Biochemist: What is the target, and where does the binder sit?

Structural biologist: It is a transporter substrate-binding domain-containing protein from a Gemmatimonadaceae bacterium. The site spans helices, strands and loops, mixing basic side chains with prolines and exposed backbone. Every structure and binding effect here is computed, not measured.

Biochemist: The target sequence is: MSSTHRLTLLLAVLATAACNLPRDPDGTLDRVRGGTMRVGMVVDTPWVTDSAEGAGGIERTIVNDLARELGAKVEWHKGTAEHLLEALHDRDLDLVIGGFTASSPWKQQVALTKPYYTDTTMVRGKRKEEPHAVAVAPGENAWQVRVEQLLRGKKNEFPAMRHAWPR

The starting 70-residue minibinder is: DLENMSLEELKEFAKSQGMEDFIEDVLERANDDDDDDVWGSDGDSEEAKEYRDEYIFQYLYNSYKYGFNQ

Folding the sequences together gives this model.
Amino acid sequence: MSSTHRLTLLLAVLATAACNLPRDPDGTLDRVRGGTMRVGMVVDTPWVTDSAEGAGGIERTIVNDLARELGAKVEWHKGTAEHLLEALHDRDLDLVIGGFTASSPWKQQVALTKPYYTDTTMVRGKRKEEPHAVAVAPGENAWQVRVEQLLRGKKNEFPAMRHAWPR
Amino acid sequence: DLENMSLEELKEFAKSQGMEDFIEDVLERANDDDDDDVWGSDGDSEEAKEYRDEYIFQYLYNSYKYGFNQ
């Protein structure tokens, strides 16, 4: 028996087992790698700013770094949270940023990543911890994992990025 | 009725559908000690634990809804 027959048999067994595993409906990671990342942005300073003349905010910087690591171009789509998260749910976008947290009301329509940074602020005189995440289309598991891995790789950079935008 | 299940019910349902290895992977990523600080209060508050449970639930629910029965 040649190595080719054993490899072919192994691949056939893996294909059969895959019938019981969740699938990424659109294969987003493979499409974005070396291609175009369609990103919605909801203005929420300091996370996302709408300045043609200034910095884009913490999360636009993150997206640009993400795209560079994936060899992708970024296609930006500005809008309201309602419109952009609906487009994400419908798989017309790959990623939406907007300072989303654990308390975001849209988490049943989309998938929020594992938090990448917990911001501490003062609200009505009380200390409040806000874990921040980004949104991806529901069920795009390989895409979500890759995004989370890239964010984790930047973990040491987030405090400095936050301090560049006080409050 | 998937959206009305508790996390434990969803885990048992997902296990019955052959998702054991997937569940273990999700739990491993959710319980990574190096990331305890991103959940808030180093993962120790009830809010942080609830957020972690919601992340696990959301991930299992979406994977089943969009990955198996589409």

Mutations are always in the binder. Its Gln58, in helix 3, grazes target Lys107 and Val110. How does Q58E compare with the start in affinity?

Structural biologist: It is predicted to outperform it and becomes the template, our best design so far. Glu58 rests against target Lys107, whose positive charge probably suits an acid.

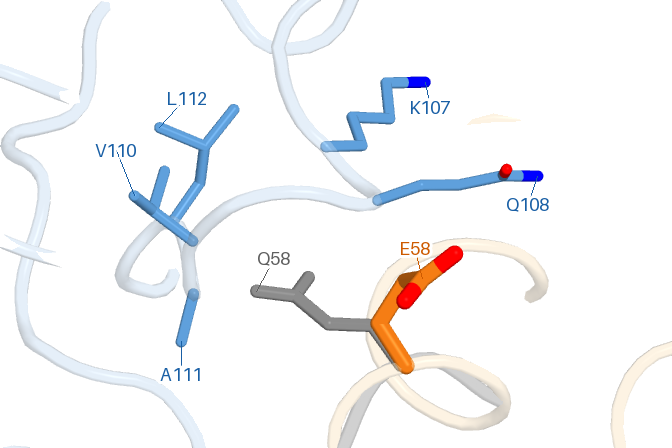
Q58E near target Lys107, Val110 and Leu112, with the old side chain gray, the new one orange and target residues blue. The close-ups each come from a single predicted structure, whose polar contacts are dashed; some don't hold up in repeat predictions, and the text doesn't count them.

Biochemist: Binder Lys11, Asp25 and Asp33 have no steady target contacts. What does K11I/D25Q/D33E do to binding?

Structural biologist: Predicted binding holds about steady, so the template stays. The replacements don't engage the target either.

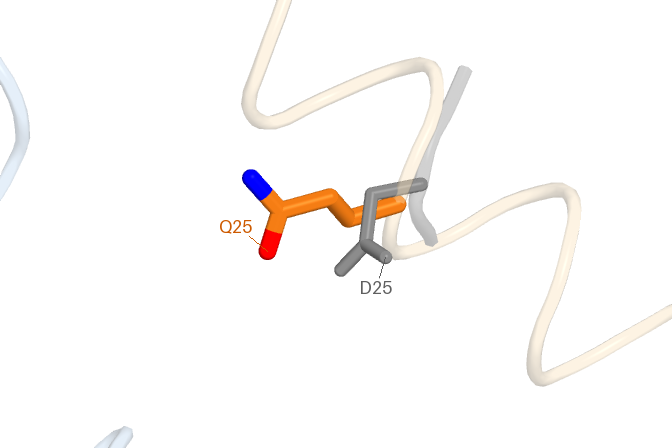
D25Q, with no target residue close enough to draw.

Biochemist: How would A30L/D32E/Y59Q/Q70I change the interaction? Ala30 has no partner, Asp32 pairs with target Arg152, Tyr59 lies against target Asn141 and Gln144, and Gln70 meets target Pro25.

Structural biologist: It would be expected to weaken it greatly, leaving no reliable placement. Losing the Tyr59 ring may contribute, but no mutation is isolated.

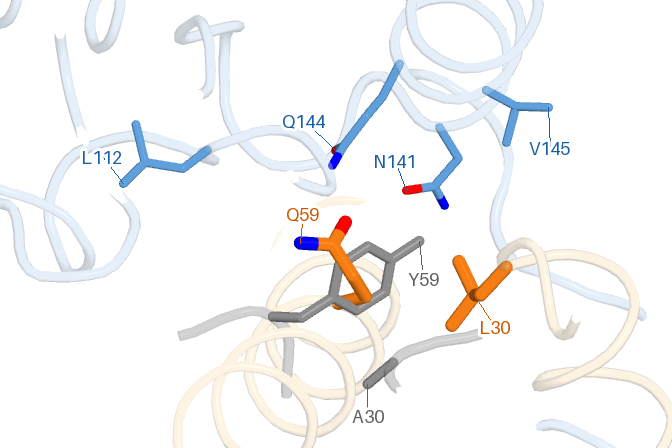
Y59Q and A30L, with target Leu112, Asn141, Gln144 and Val145.

Biochemist: Phe22, in binder helix 2, contacts target Leu21 and Pro22. What is the net effect of F22E?

Structural biologist: A large predicted loss, with no dependable binding mode. This particular template may rely on that nonpolar contact, which a carboxylate would replace poorly.

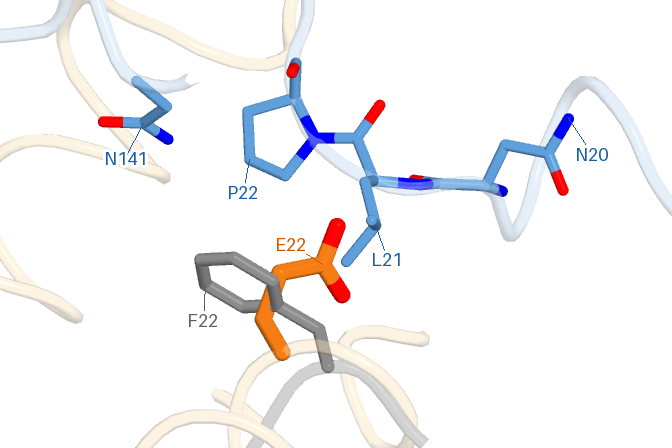
F22E laid onto the template's pose, near target Leu21, Pro22 and Asn141.

Biochemist: Tell me how D32G/E58Q/F68M alters the interaction. The old residues contact target Arg152, Lys107 and Pro22, respectively.

Structural biologist: The modelled interaction is greatly diminished, and the binder shifts. Gly32 loses the salt bridge, Gln58 hydrogen-bonds to the target backbone at Val110 and Leu112, and Met68 meets target Ala17. Removing acids beside basic residues is a plausible cost.

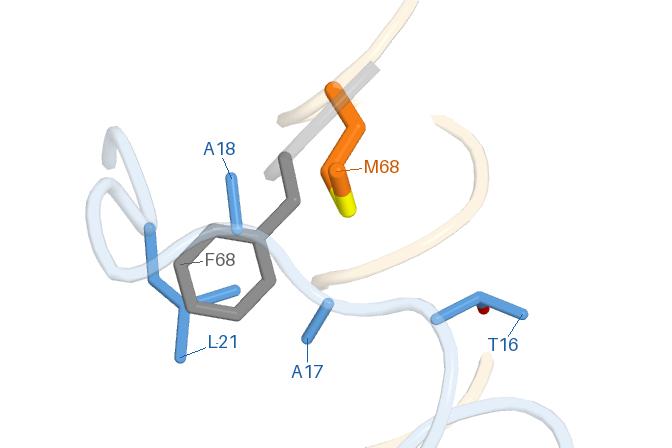
F68M near target Ala17 and Leu21, with the old binder laid onto the new pose.

Biochemist: Is D35W/E54W/Y55H/G67M a gain-of-affinity mutant? Asp35 pairs with target Lys114 and Arg152. Tyr55 lies against target Thr113 and Lys114 and hydrogen-bonds to Glu148. Glu54 skims target Lys107, and Gly67 target Pro22 and Arg23.

Structural biologist: No, predicted affinity drops sharply, and the binder cannot be placed reliably. The lost salt bridges and tyrosine contacts could both matter.

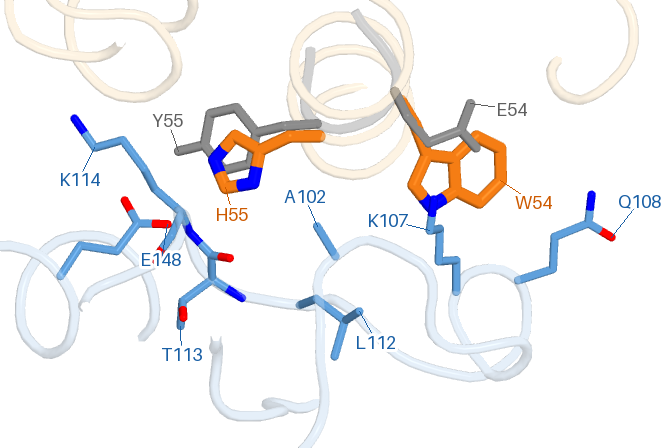
Y55H and E54W laid onto the template's pose, near target Lys107, Thr113, Lys114 and Glu148.

Biochemist: How does V38L/E58N/G67Q/F68Y compare with the template? Loop residue Val38 covers target Pro115 and Tyr116 and hydrogen-bonds through its backbone to Thr118. Glu58 meets target Lys107, Gly67 brushes target Pro22 and Arg23, and Phe68 contacts that proline.

Structural biologist: It outperforms it in the predictions and becomes the template, in a shifted pose. Leu38 keeps valine's contacts and adds target Lys155. Gln67 meets target Arg23 and hydrogen-bonds to the Gly139 backbone. Asn58 only grazes target Lys107, and Tyr68 has no steady partner. The added reach at 38 and 67 may help, though the credit can't be divided.

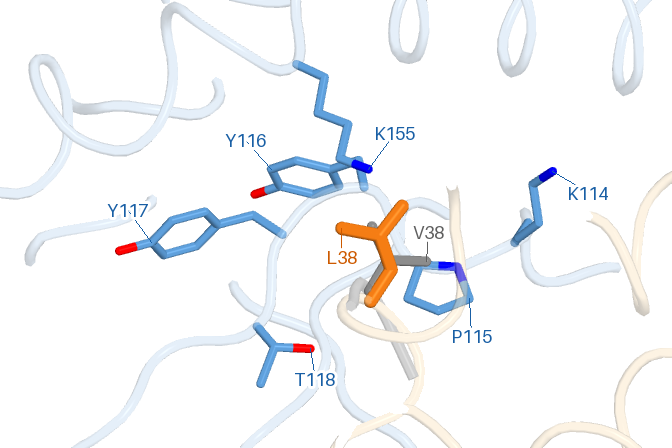
V38L beside target Pro115, Tyr116, Thr118 and Lys155.

Biochemist: The binder's terminal Gln70 now has no steady contact. What does Q70M do to binding?

Structural biologist: It greatly weakens predicted binding. Met70 finds no partner either, but the pose shifts, and binder Tyr66 and Gln67 lose contacts with target Arg91 and Gly139, respectively. Local contacts don't explain why.

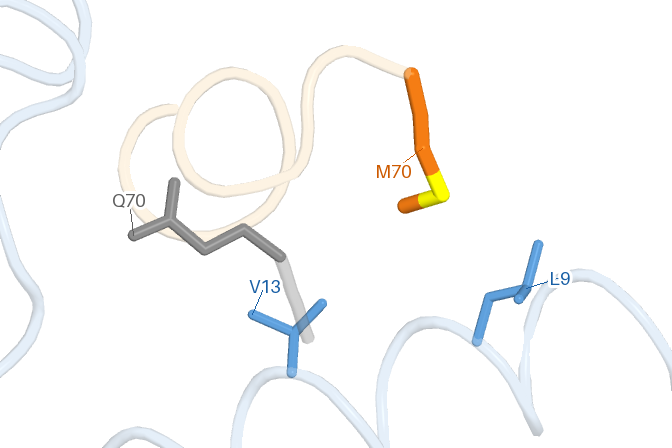
Q70M near target Leu9 and Val13, with the old binder laid onto the new pose.

Biochemist: Binder Ser41 hydrogen-bonds to target Glu129 through backbone and side chain. How would S41L change the interaction?

Structural biologist: The prediction is that it would hardly change, so the template stays. Leu41 keeps the backbone bond and leans on Glu129, perhaps compensating for the lost hydroxyl.

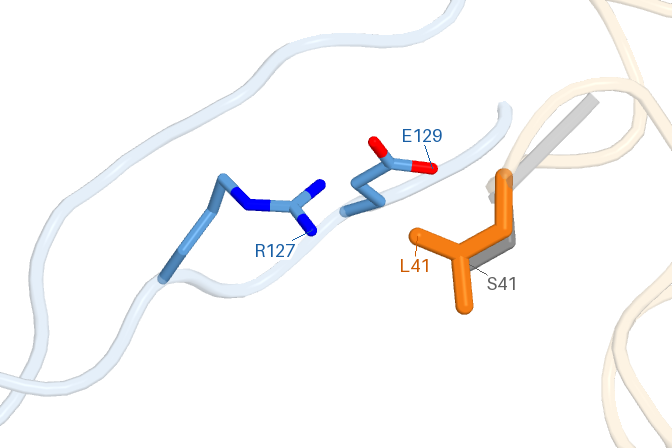
S41L beside target Arg127 and Glu129.

Biochemist: What is the net effect of D35G/Y51F/S63E/Q70Y? Asp35 pairs with target Lys114, Arg152 and Lys155, and Tyr51 sits against target Ala102, Pro115 and Pro131. Ser63 hydrogen-bonds to target Asn141, while Gln70 is free.

Structural biologist: A large computed loss. Phe51 keeps the ring's contacts and adds target Leu112, Glu63 retains the hydrogen bond, and Tyr70 stays free. Gly35 loses its salt bridges, and binder Arg29 and Asp37 lose theirs, so a disrupted charge network is the likeliest cause.

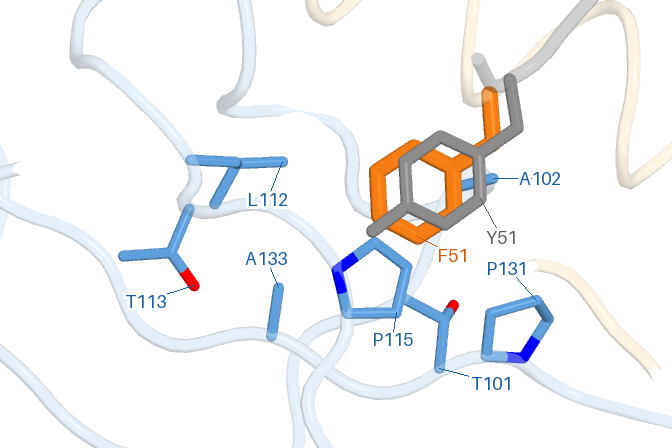
Y51F among target Ala102, Leu112, Pro115 and Pro131.

Biochemist: Tell me how F22E/L38V/S41L alters the interaction. Phe22 now touches only target Leu21, Leu38 contacts target Pro115, Tyr116, Thr118 and Lys155, and Ser41 bonds to target Glu129.

Structural biologist: The modelled interaction is enhanced, making this the template. Glu22 has no steady partner, Val38 gives up target Lys155, and Leu41 rests on Glu129, keeping its backbone bond. Binder Gly40 and Asn58 gain hydrogen bonds to target Thr118 and Leu112, respectively, which may explain the gain. F22E alone is very costly on the earlier template, so its effect apparently depends on context.

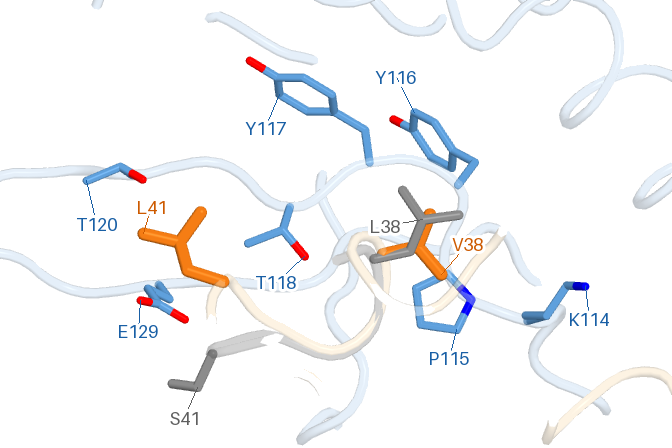
L38V and S41L along target Pro115, Tyr116, Thr118 and Glu129.

Biochemist: Does E3S/R29Y/V38S/Y55N gain affinity? Glu3 skims target Gln108, Arg29 bonds to target Lys114 and Glu148, Val38 holds target Pro115, Tyr116 and Thr118, and Tyr55 meets target Thr113, Lys114 and Glu148.

Structural biologist: No, expected affinity falls steeply, without a trustworthy pose. Replacing both partners of target Glu148 while making position 38 polar probably removes too much.

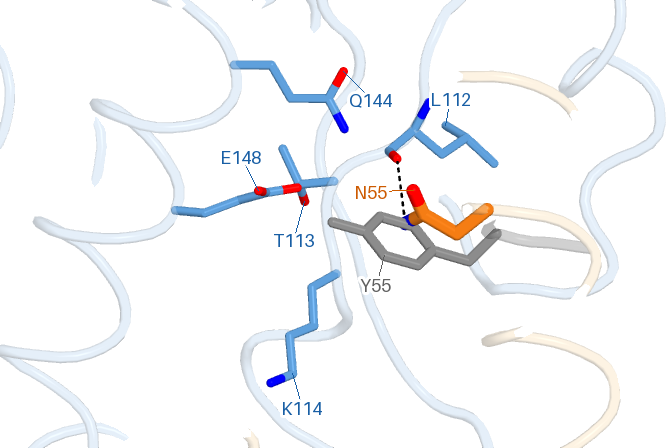
Y55N near target Thr113, Lys114 and Glu148.

Biochemist: How does D34T/G40E/Y55D compare with the template? Asp34 bonds to target Arg152 and Lys155, Gly40 to target Thr118, and Tyr55 to target Glu148.

Structural biologist: It is predicted to fall far short, and the binder moves. Thr34 loses contact, Glu40 lands near target Glu129, and Asp55 merely brushes target Lys114. Like-charge repulsion may compound the lost salt bridge and aromatic packing.

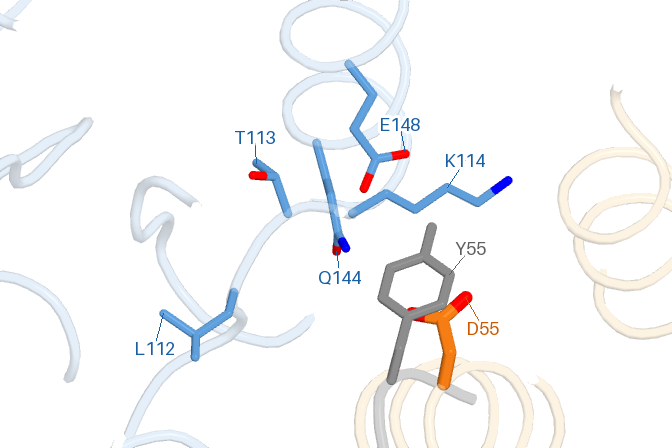
Y55D near target Thr113, Lys114 and Glu148.

Biochemist: What does V38S/W39F/N58L do to binding? Val38 and Trp39 together cover target Lys114 through Tyr116, while Asn58 hydrogen-bonds to the target backbone at Lys107, Val110 and Leu112.

Structural biologist: It severely weakens computed binding, and no convincing complex emerges. Leucine's side chain cannot make those bonds, and the smaller loop residues probably pack less well.

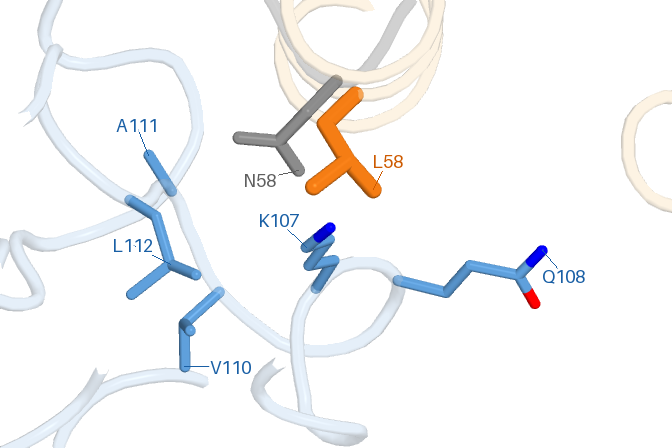
N58L laid onto the template's pose, near target Lys107, Val110 and Leu112.

Biochemist: Binder Leu41 rests on target Glu129 and bonds to it through the backbone. How would L41F change the interaction?

Structural biologist: Little change is expected, and the template stays. Phe41 keeps both contacts, suggesting that backbone matters more here than side chain.

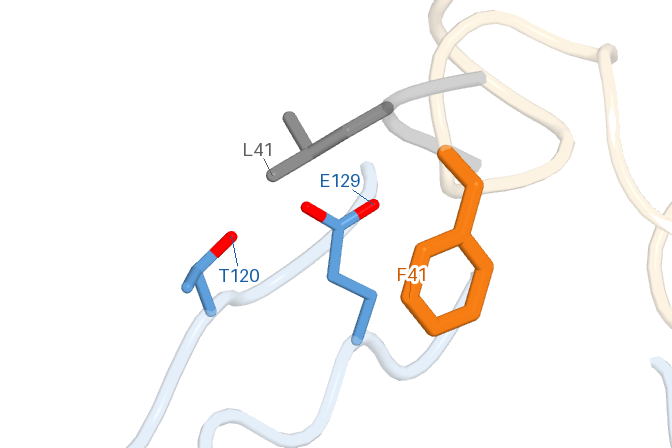
L41F beside target Thr120 and Glu129.

Biochemist: Binder Trp39 lies over target Lys114 and Pro115. What is the net effect of W39Q?

Structural biologist: A net loss in predicted binding. Gln39 meets target Pro159 instead, and binder Asp37, Val38 and Gly40 lose their backbone bonds to target Thr118. The indole probably holds the loop against that strand.

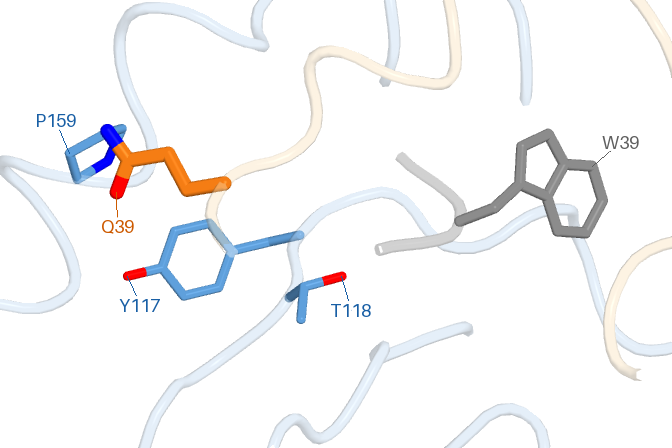
W39Q near target Tyr117, Thr118 and Pro159, with the old binder laid onto the new pose.

Biochemist: Tell me how R29W/Y55I/Y59S/Y66W alters the interaction. Arg29 and Tyr55 engage target Lys114 and Glu148, and Tyr59 meets target Asn141 and Gln144. Tyr66 hydrogen-bonds to target His89 and rests against Arg91, Pro138 and Gly139.

Structural biologist: The predicted interaction is drastically diminished, with no credible placement. Helix 3's tyrosines combine flat surfaces with hydroxyls, which the replacements probably cannot match, though the lost Arg29 salt bridge may also count.

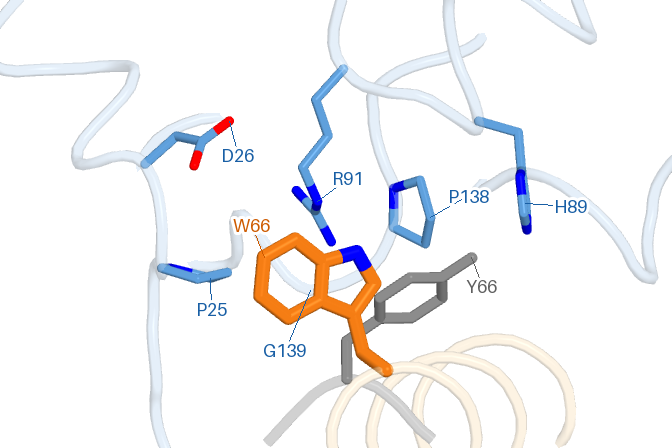
Y66W among target His89, Arg91, Pro138 and Gly139.

Biochemist: Is Y51E/E54N/S63N a gain-of-affinity mutant? Tyr51 contacts target Ala102, Ser103 and Pro131, Glu54 pairs with target Lys107, and Ser63 bonds to target Asn141.

Structural biologist: No, computed affinity is much lower. Glu51 retains only Ala102 and Asn54 loses the salt bridge, while Asn63 keeps its hydrogen bond. That points toward positions 51 and 54 without separating them.

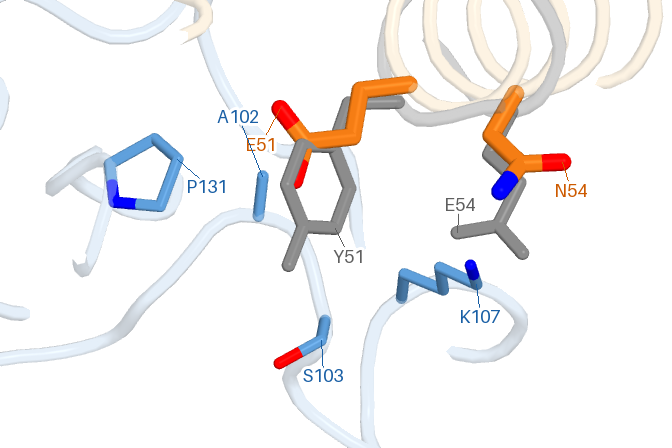
Y51E and E54N near target Ala102, Ser103, Lys107 and Pro131.

Biochemist: How does D21E/D25E/Y55R compare with the template? Asp21 has no steady partner, Asp25 grazes target Pro22, and Tyr55 sits against target Thr113, Lys114 and Glu148.

Structural biologist: It falls far short in the predictions, and its position is uncertain. The acid swaps are conservative, so I suspect Y55R: arginine might complement target Glu148, but it lacks the ring and would approach the positive Lys114.

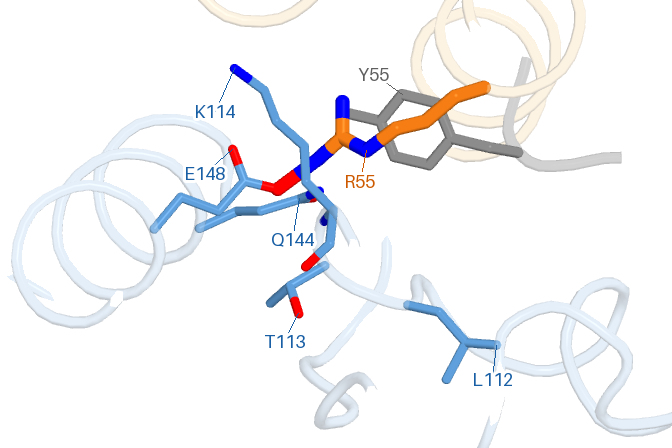
Y55R near target Thr113, Lys114 and Glu148.

Biochemist: Which design is best overall?

Structural biologist: The template established by F22E/L38V/S41L. It differs from the start by F22E/S41L/Q58N/G67Q/F68Y and is predicted to bind far better, with a confidently modelled interface.

Its sequence is: DLENMSLEELKEFAKSQGMEDEIEDVLERANDDDDDDVWGLDGDSEEAKEYRDEYIFNYLYNSYKYQYNQ

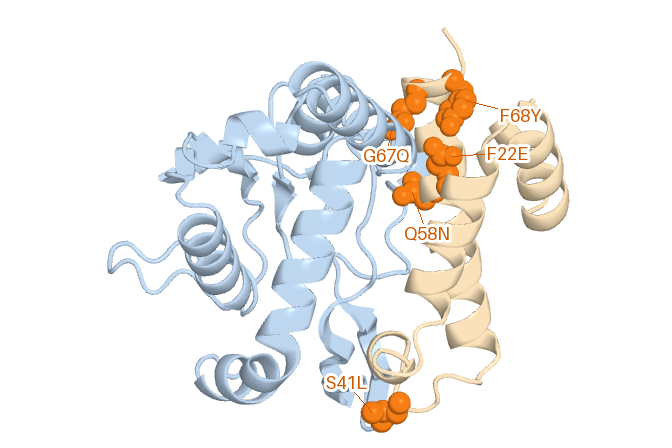
The final complex, with the target pale blue, the binder pale orange and side chains that differ from the start as orange spheres.

Biochemist: What does this target want from a binder?

Structural biologist: The predictions favor an acidic binder loop, with Asp32, Asp34, Asp35 and Asp37 facing the basic patch of target Lys114, Arg152 and Lys155. Next come valine or leucine at 38, Trp39 and Gly40, which appear to seat the loop's backbone against target Thr118. Binder position 41 accepts serine, leucine or phenylalanine.

On the binder's helices, they favor tyrosines at 51, 55, 59 and 66, Arg29 joining Tyr55 at target Glu148, and Glu54 opposite target Lys107. Amides at 58 and 67 reach exposed target backbone. Much of this rests on combined mutations, so individual contributions remain uncertain.

They disfavor stripping the loop's acids, putting an acid beside target Glu129, or trading Trp39 and the interface tyrosines for small polar or charged residues. Peripheral binder positions need care too: the effect of Glu22 depends on context, and Met70 is predicted to hurt despite making no steady contact.